Designing a nanobody against an AraC family ligand binding domain

The target is an AraC family ligand binding domain-containing protein from Paraburkholderia tropica: PTRREPVMAHLRLPPADGIIEWHRHTWGQIACPRVGSIRVSAPGMMWIVPLWRAVWIPPGIDHQVVMLGHVEFHALYIEPGASPLPSDACSVIEVSDLMRVLTGSLAASTQASPRHRQLAMQLLLEEIRG

The starting nanobody, numbered sequentially along its chain, is: QVQLQESGGGLVQAGGSLRLSCAASGGTISNYGMAWFRQAPGKAREFAAGINWNGDSTDYEDSVKGRFTISRDNAKNTMYLQMNSLKPEDTAVYYCAAVYNPPNPRFLGPQEFDYWGKGTQVTVSS

Modelled complex:
């Protein structure tokens, strides 16, 4: 993500039972299953994340993601300072129908106008805020 | 499940060229972004070149710009890396990787890719 495009959505389609090994990055991430469940680990913490839940991982936090069987999930990449969520703690998010649809729309956005994508991103951030 | 297999590696003298191929099976790559990573002995695996799903956007690590060209032929379900003006420091195992319909090409880390080949050795002698 960038200052101009602070939220990017990306569909991940990993192999069944695959592992995204421990790593960190400078942007924040929300991991949002759409098929199956994932196990997300961070220092001293671990979550099983089913459908309609997601995990916020702040910028710079080491994490690992394990696919529990067949999994598809959206990764939301959020520029530091653009997230309505705390910069120092992972947290669990309840995923509304609107959040799910907006996330999917942004991940598939090659046909949407720049204005439409901007409005969808802004509404998604409001949904995440609660 | 997409499976990736590299070929085309080998031993080449400095200044020479090689063309690497990454053939996909078990699924089409037409909706996948693709990349080449390389890992020199004792070093971390690093991004070398990337290409988006339809081939209209590419990105390169600075040390290979102008010498390496990534391309794809979705009809043949294959990605390529043309490596020209090779140097001893290009010696590494080269891996192809894929991720579904990625964001715009940027330097993505290895954990942003879901499918990997087993690698092919490239050795450049002086």
């Amino acid at each position: 993500p960038t200052r101009r495009e602070p939220v990017m959505a990306h569909l991940r389609l990993p192999p069944a039972d695959g592992i995204i090994e421990w790593h960190r990055h400078t942007w924040g991430q929300i991991a949002c299953p759409r098929v199956g469940s994932i196990r997300v680990s961070a220092p001293g913490m671990m979550w099983i994340v089913p459908l309609w839940r997601a995990v916020w991982i702040p910028p710079g936090i080491d994490h690992q993601v394990v696919m529990l069987g067949h999994v598809e999930f959206h990764a939301l990449y959020i520029e530091p300072g653009a997230s309505p969520l705390p910069s120092d703690a992972c947290s669990v998010i309840e995923v509304s129908d609107l959040m799910r649809v907006l996330t999917g729309s942004l991940a598939a956005s090659t046909q949407a106008s720049p204005r439409h994508r901007q409005l969808a991103m802004q509404l998604l951030l409001e949904e995440i805020r609660g | 499940q997409v499976q990736l297999q590299e070929s085309g590696g080998g031993l080449v003298q400095a200044g020479g060229s090689l063309r690497l191929s990454c053939a996909a099976s078990g699924g089409t790559i037409s909706n996948y972004g693709m990349a080449w990573f390389r890992q020199a002995p004792g070093k971390a695996r690093e991004f070398a070149a990337g290409i988006n799903w339809n081939g209209d956007s590419t990105d390169y690590e600075d040390s290979v710009k102008g010498r390496f060209t990534i391309s794809r032929d979705n009809a043949k379900n294959t990605m390529y890396l043309q490596m020209n003006s090779l140097k001893p420091e290009d010696t590494a195992v080269y891996y192809c990787a894929a991720v579904y319909n990625p964001p715009n090409p940027r330097f993505l880390g290895p954990q942003e890719f879901d499918y990997w080949g087993k690698g092919t050795q490239v050795t450049v002698s002086s």

All structures and binding effects here are computed and would need experiments to confirm them.

After N101L/D114T/Y115I, the binder is predicted to bind far more loosely than its parent, the best design so far. In the parent's CDR3 loop, D114 forms a salt bridge with target R12, Y115 hydrogen-bonds to the backbone of target L13, and N101 grazes target H10 and A107. Threonine lacks the charge for the bridge and isoleucine lacks a hydroxyl, but the variant cannot be placed reliably, so the cause is uncertain.

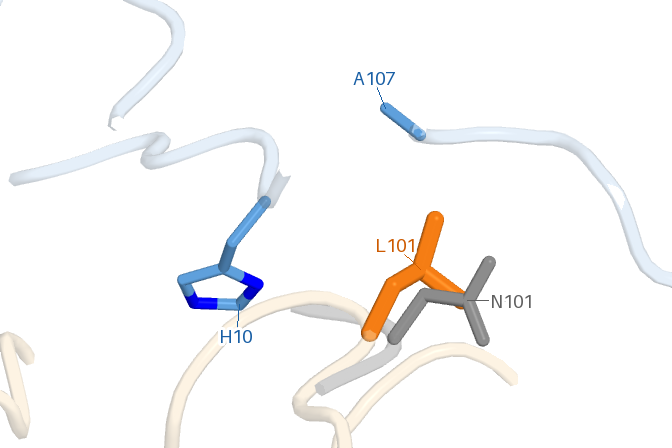
N101L on the parent's pose near target H10 and A107, with the old side chain gray, the new one orange and target residues blue. Throughout, dashed lines are the polar contacts of just the one model drawn; the text follows the consensus of the predictions, so the two can differ.

Against the target, the Y100I/D114L/Y115W variant is predicted to perform far worse than the parent, and its position is unresolved. The parent's Y100 lies against target L11 and L13, a hydrophobic surface that isoleucine may cover less well. Leucine at 114 also removes the charge facing target R12, and tryptophan at 115 adds bulk beside target P15. Any of these could contribute.

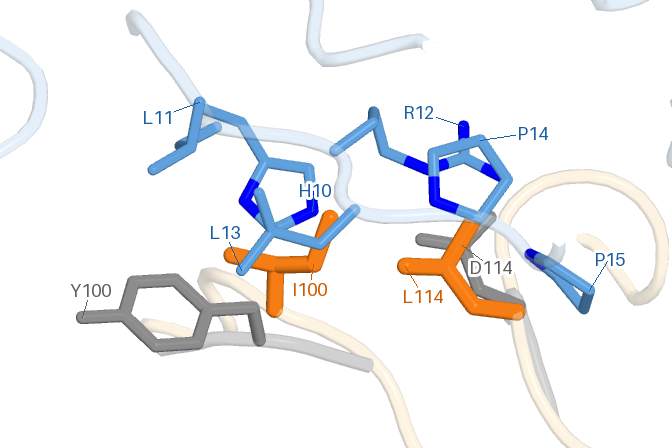
Y100I and D114L on the parent's pose, with target H10 through P15.

P103T/E112L/D114R is expected to impair binding severely, and no dependable complex emerges. In the parent, P103 rests on target M8 and H10, while E112 and D114 both form salt bridges with target R12. The replacements remove both negative charges and introduce a positive one, which may repel the target's arginine.

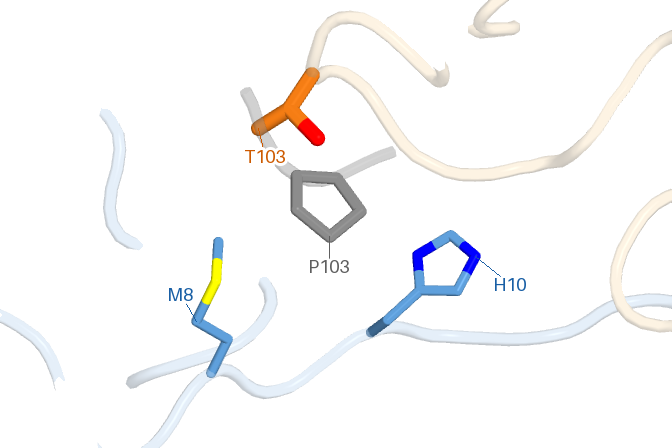
P103T on the parent's pose, beside target M8 and H10.

According to the structural model, F107L/Q111P increases binding, and this design becomes the parent. Binder L107 reaches target M8, whereas the phenylalanine had no stable partner. P111 keeps the backbone hydrogen bond to target R12 and the contact with H23, but gives up the glutamine's interactions with target I20 and E21. Binder E112 also loses its salt bridge to R12 and its hydrogen bond to target Y77. The new hydrophobic contact or a loop stiffened by proline may outweigh these losses.

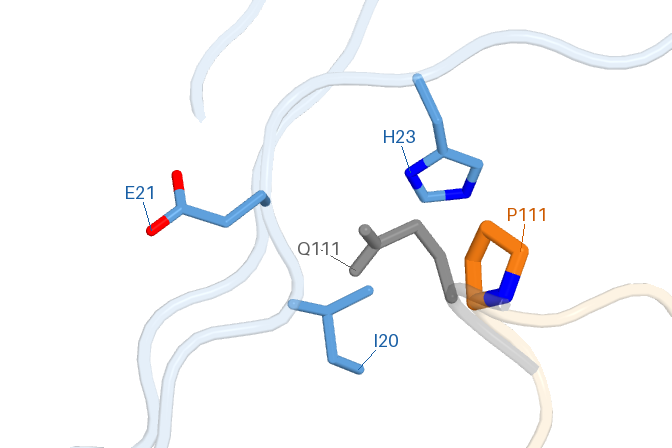
Q111P, with target I20, E21 and H23.

F113D is, by prediction, a heavy loser for binding, leaving no trustworthy placement. The parent's F113 only brushes target R12, so direct contact does not explain the size of the effect. The aromatic ring may instead support the shape of CDR3, a role that a small, charged aspartate would fill poorly.

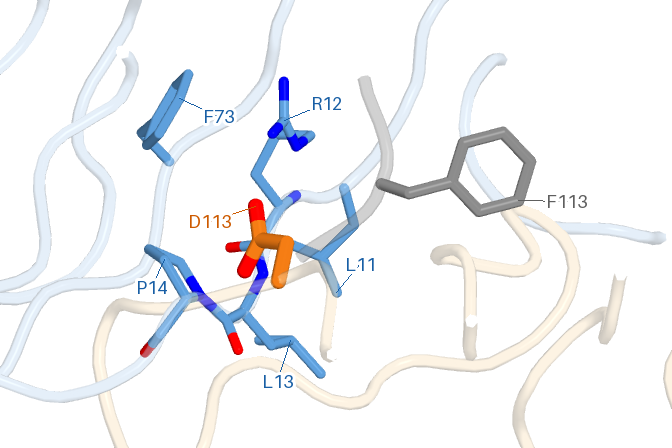
F113D on the parent's pose, with target L11 through P14 and F73.

With P103M/L108Y/P111N, the binder ends up binding worse in the model. Binder residue 103 shifts from target M8 to T110, while Y108 settles against M8 and H10, where leucine only skimmed H10 and Y77. N111 keeps the proline's contacts with target R12 and H23. Since the contacts show no obvious deficit, replacing both prolines may have left the loop too flexible.

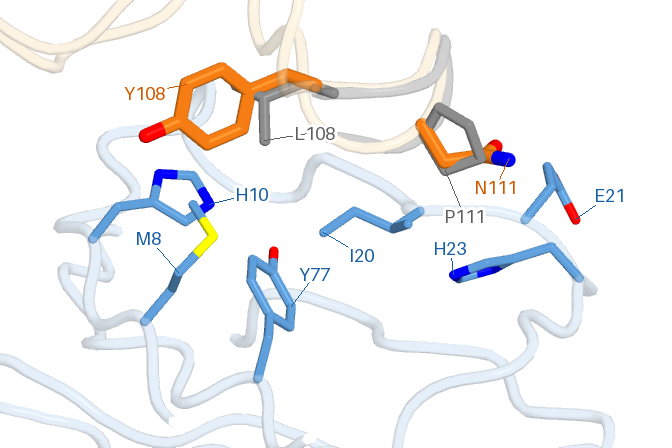
P111N and L108Y, with target M8, H10, I20, E21, H23 and Y77.

After N101V/P102L/P111E, the binder is predicted to bind more loosely. V101 makes only glancing contact, as the asparagine did, and L102 loses the proline's light touch on target H10. E111 preserves the contacts with target R12 and H23. Elsewhere, binder P103 leaves target M8 and binder Q1 leaves target P15. Binder E112 regains its bonds to R12 and Y77, so restoring these polar interactions does not guarantee a better design.

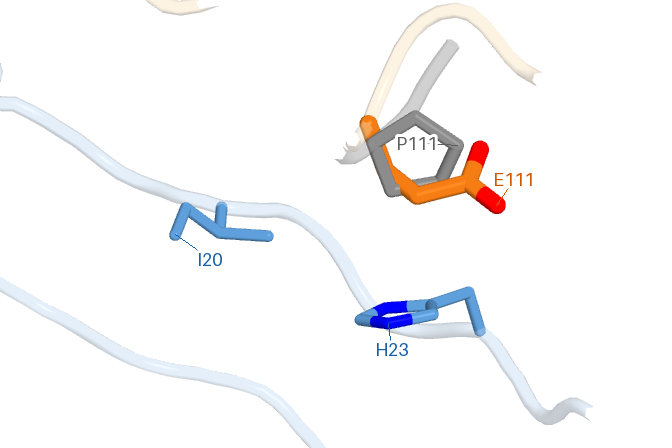
P111E, with target I20 and H23.

Against the target, the V99A variant is predicted to perform better than the parent, and it is carried forward. Alanine scarcely reaches target H10, on which valine rested, but other CDR3 residues gain contacts: P102 with target H10, P103 with Y77 and E112 with W27. Trimming one side chain appears to let the surrounding loop settle more closely.

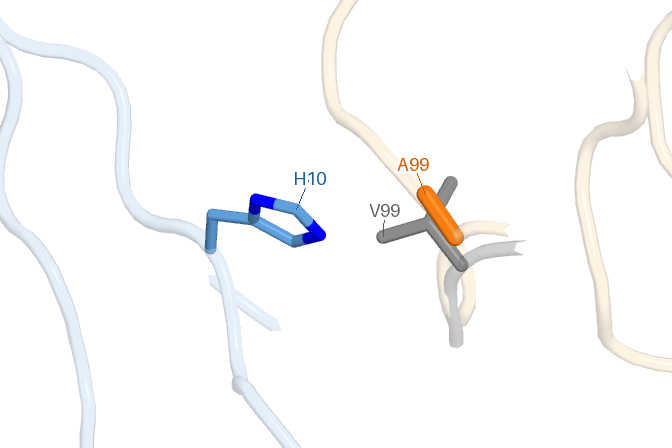
V99A, beside target H10.

Y100I/P103F/Y115I is computed to weaken binding greatly, and the variant has no well-defined position. In the parent, Y100 covers target L11 and L13 and makes a backbone hydrogen bond to H10. P103 fits against target M8, H10 and Y77, and Y115 lies along target L13 through P15. Branched isoleucines may be poor substitutes for flat rings, and phenylalanine may crowd the proline's site. With D114 intact, this design shows that the aspartate alone is not enough.

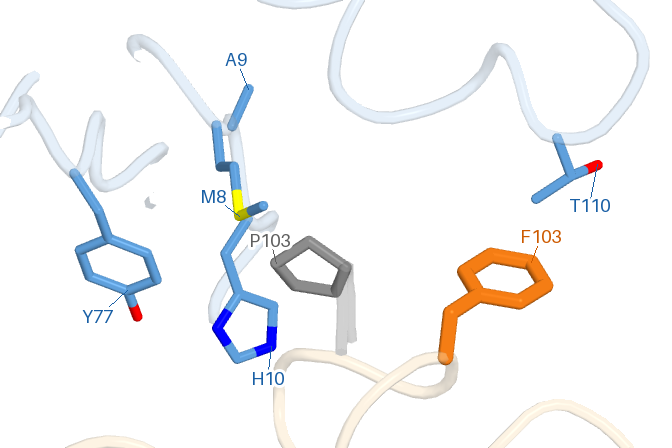
P103F on the parent's pose, with target M8, A9, H10, Y77 and T110.

According to the structural model, E112S/D114P sharply decreases binding and leaves the arrangement uncertain. Serine is probably too short to match E112's contacts with target W27 and Y77. Proline has neither the charge for D114's salt bridge to target R12 nor a hydrogen-bonding side chain, and it constrains the backbone where the aspartate bonds to target L13.

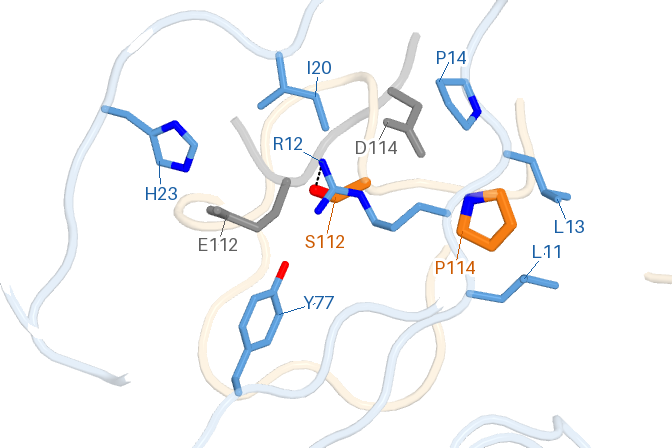
E112S and D114P, with target L11 through P14, I20, H23 and Y77.

Y115M counts as roughly neutral for predicted binding, and the parent is retained. Methionine still touches target P15, but loses the tyrosine's hydrogen bond to the L13 backbone and its contacts with L13 and P14. Meanwhile, binder D114 lies more closely against target R12. The tyrosine's hydrogen bond therefore seems dispensable here.

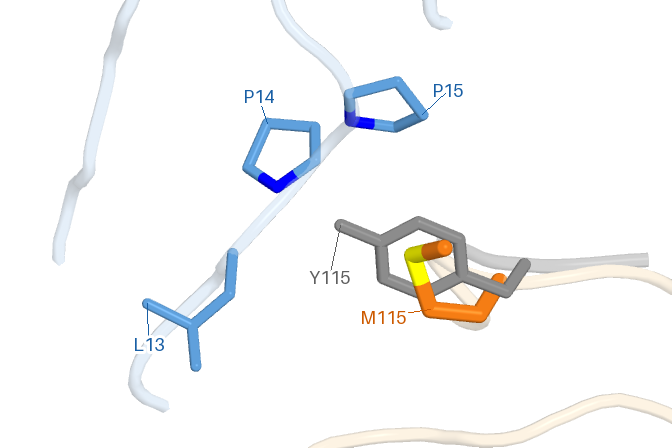
Y115M, with target L13, P14 and P15.

As for Y32F/Y100I/D114M, the binder is expected to bind far worse, with no reliable fit to the target. The parent's Y32, in CDR1, only grazes target L13, and phenylalanine keeps its ring. The larger chemical changes remove the ring of Y100 from target L11 and L13 and the charge of D114 from target R12. These are the likelier causes, though their effects cannot be separated.

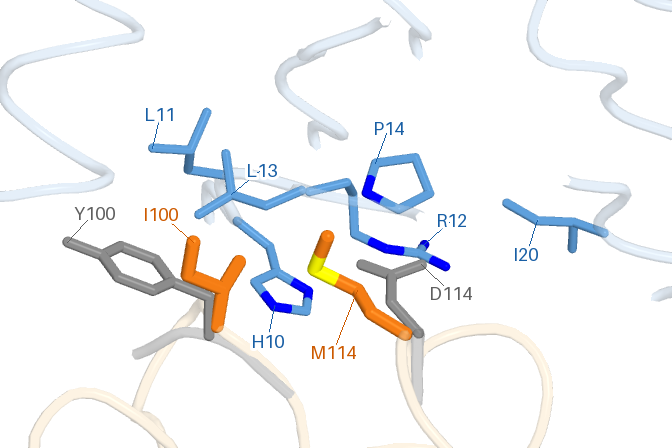
Y100I and D114M on the parent's pose, with target H10 through P14 and I20.

After N101H/P102Q/E112Q, the binder is predicted to bind less tightly. The new side chains all find partners: H101 meets target S109, Q102 stays on H10, and Q112 keeps the glutamate's contacts with W27 and Y77. However, binder Y100 loses its backbone hydrogen bond to H10, and P103 comes away from target M8 and H10. The cost seems to lie in displacing these neighbors, perhaps because P102 helped shape the loop.

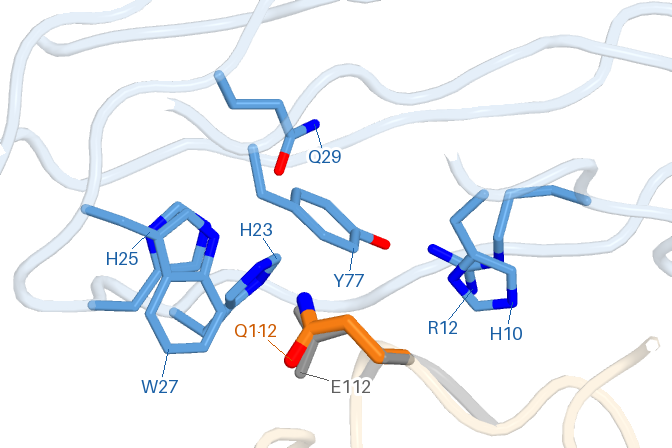
E112Q, with target H10, R12, H23, H25, W27, Q29 and Y77.

Against the target, the D114Y variant is predicted to perform far worse than the parent, and it cannot be positioned with confidence. This design isolates the aspartate, which pairs with target R12, hydrogen-bonds to the L13 backbone and sits against L13 and P14. Tyrosine is uncharged and much larger. Every other design replacing D114 also fares far worse, suggesting that the site needs a compact acidic group.

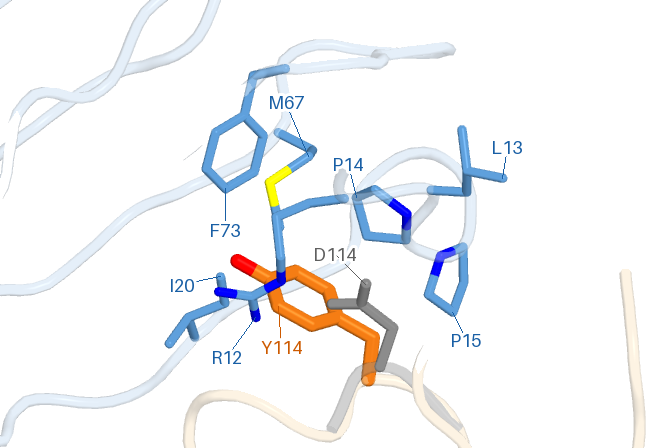
D114Y on the parent's pose, with target R12 through P15, I20, M67 and F73.

N104K/L107Q/F113Y is expected to improve binding, and the replacements are kept. K104, like the asparagine, has no lasting target contact. Q107 lies against target M8 as leucine did, and Y113 retains an aromatic ring that just reaches target R12. Binder D114 draws closer to R12, while P102 loses contact with target H10, and P103 and L108 with Y77. These shifts do not clearly explain the gain, and no single replacement can be credited.

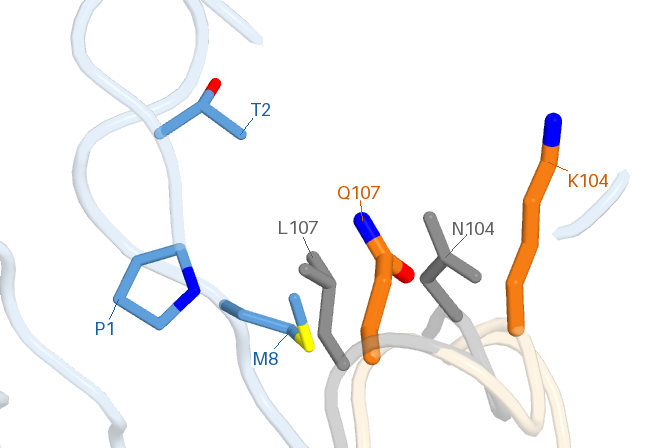
L107Q and N104K, with target P1, T2 and M8.

This design is the best overall and is predicted to bind far better than the starting nanobody, with a confidently modelled interface. It carries V99A/N104K/F107Q/Q111P/F113Y relative to the start: QVQLQESGGGLVQAGGSLRLSCAASGGTISNYGMAWFRQAPGKAREFAAGINWNGDSTDYEDSVKGRFTISRDNAKNTMYLQMNSLKPEDTAVYYCAAAYNPPKPRQLGPPEYDYWGKGTQVTVSS

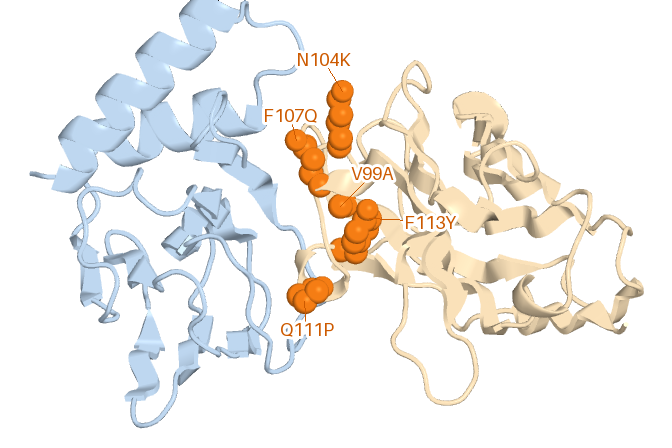
The final complex, with the target pale blue, the binder pale orange and the side chains that differ from the start as orange spheres.

The predictions favor a CDR3 that follows the target's strand from M8 to R12 and the loop from L13 to P15. The clearest requirement is aspartate at binder position 114, pairing with target R12 and bonding to the L13 backbone. Tyrosine at 100 covers target L11 and L13, and prolines at 103 and 111 meet M8 and H10, and R12 and H23, respectively, although these positions are only ever changed alongside others. Binder E112 rests on target W27 and Y77 without needing its original salt bridge, and W53 of CDR2 touches target T110.

Around this core, the models prefer alanine to valine at binder position 99 and an aromatic ring at 113. They accept leucine or glutamine at 107 and tyrosine or methionine at 115. They argue against losing the charge at 114, placing aspartate at 113, and combinations that put isoleucine at 100 or remove the CDR3 prolines.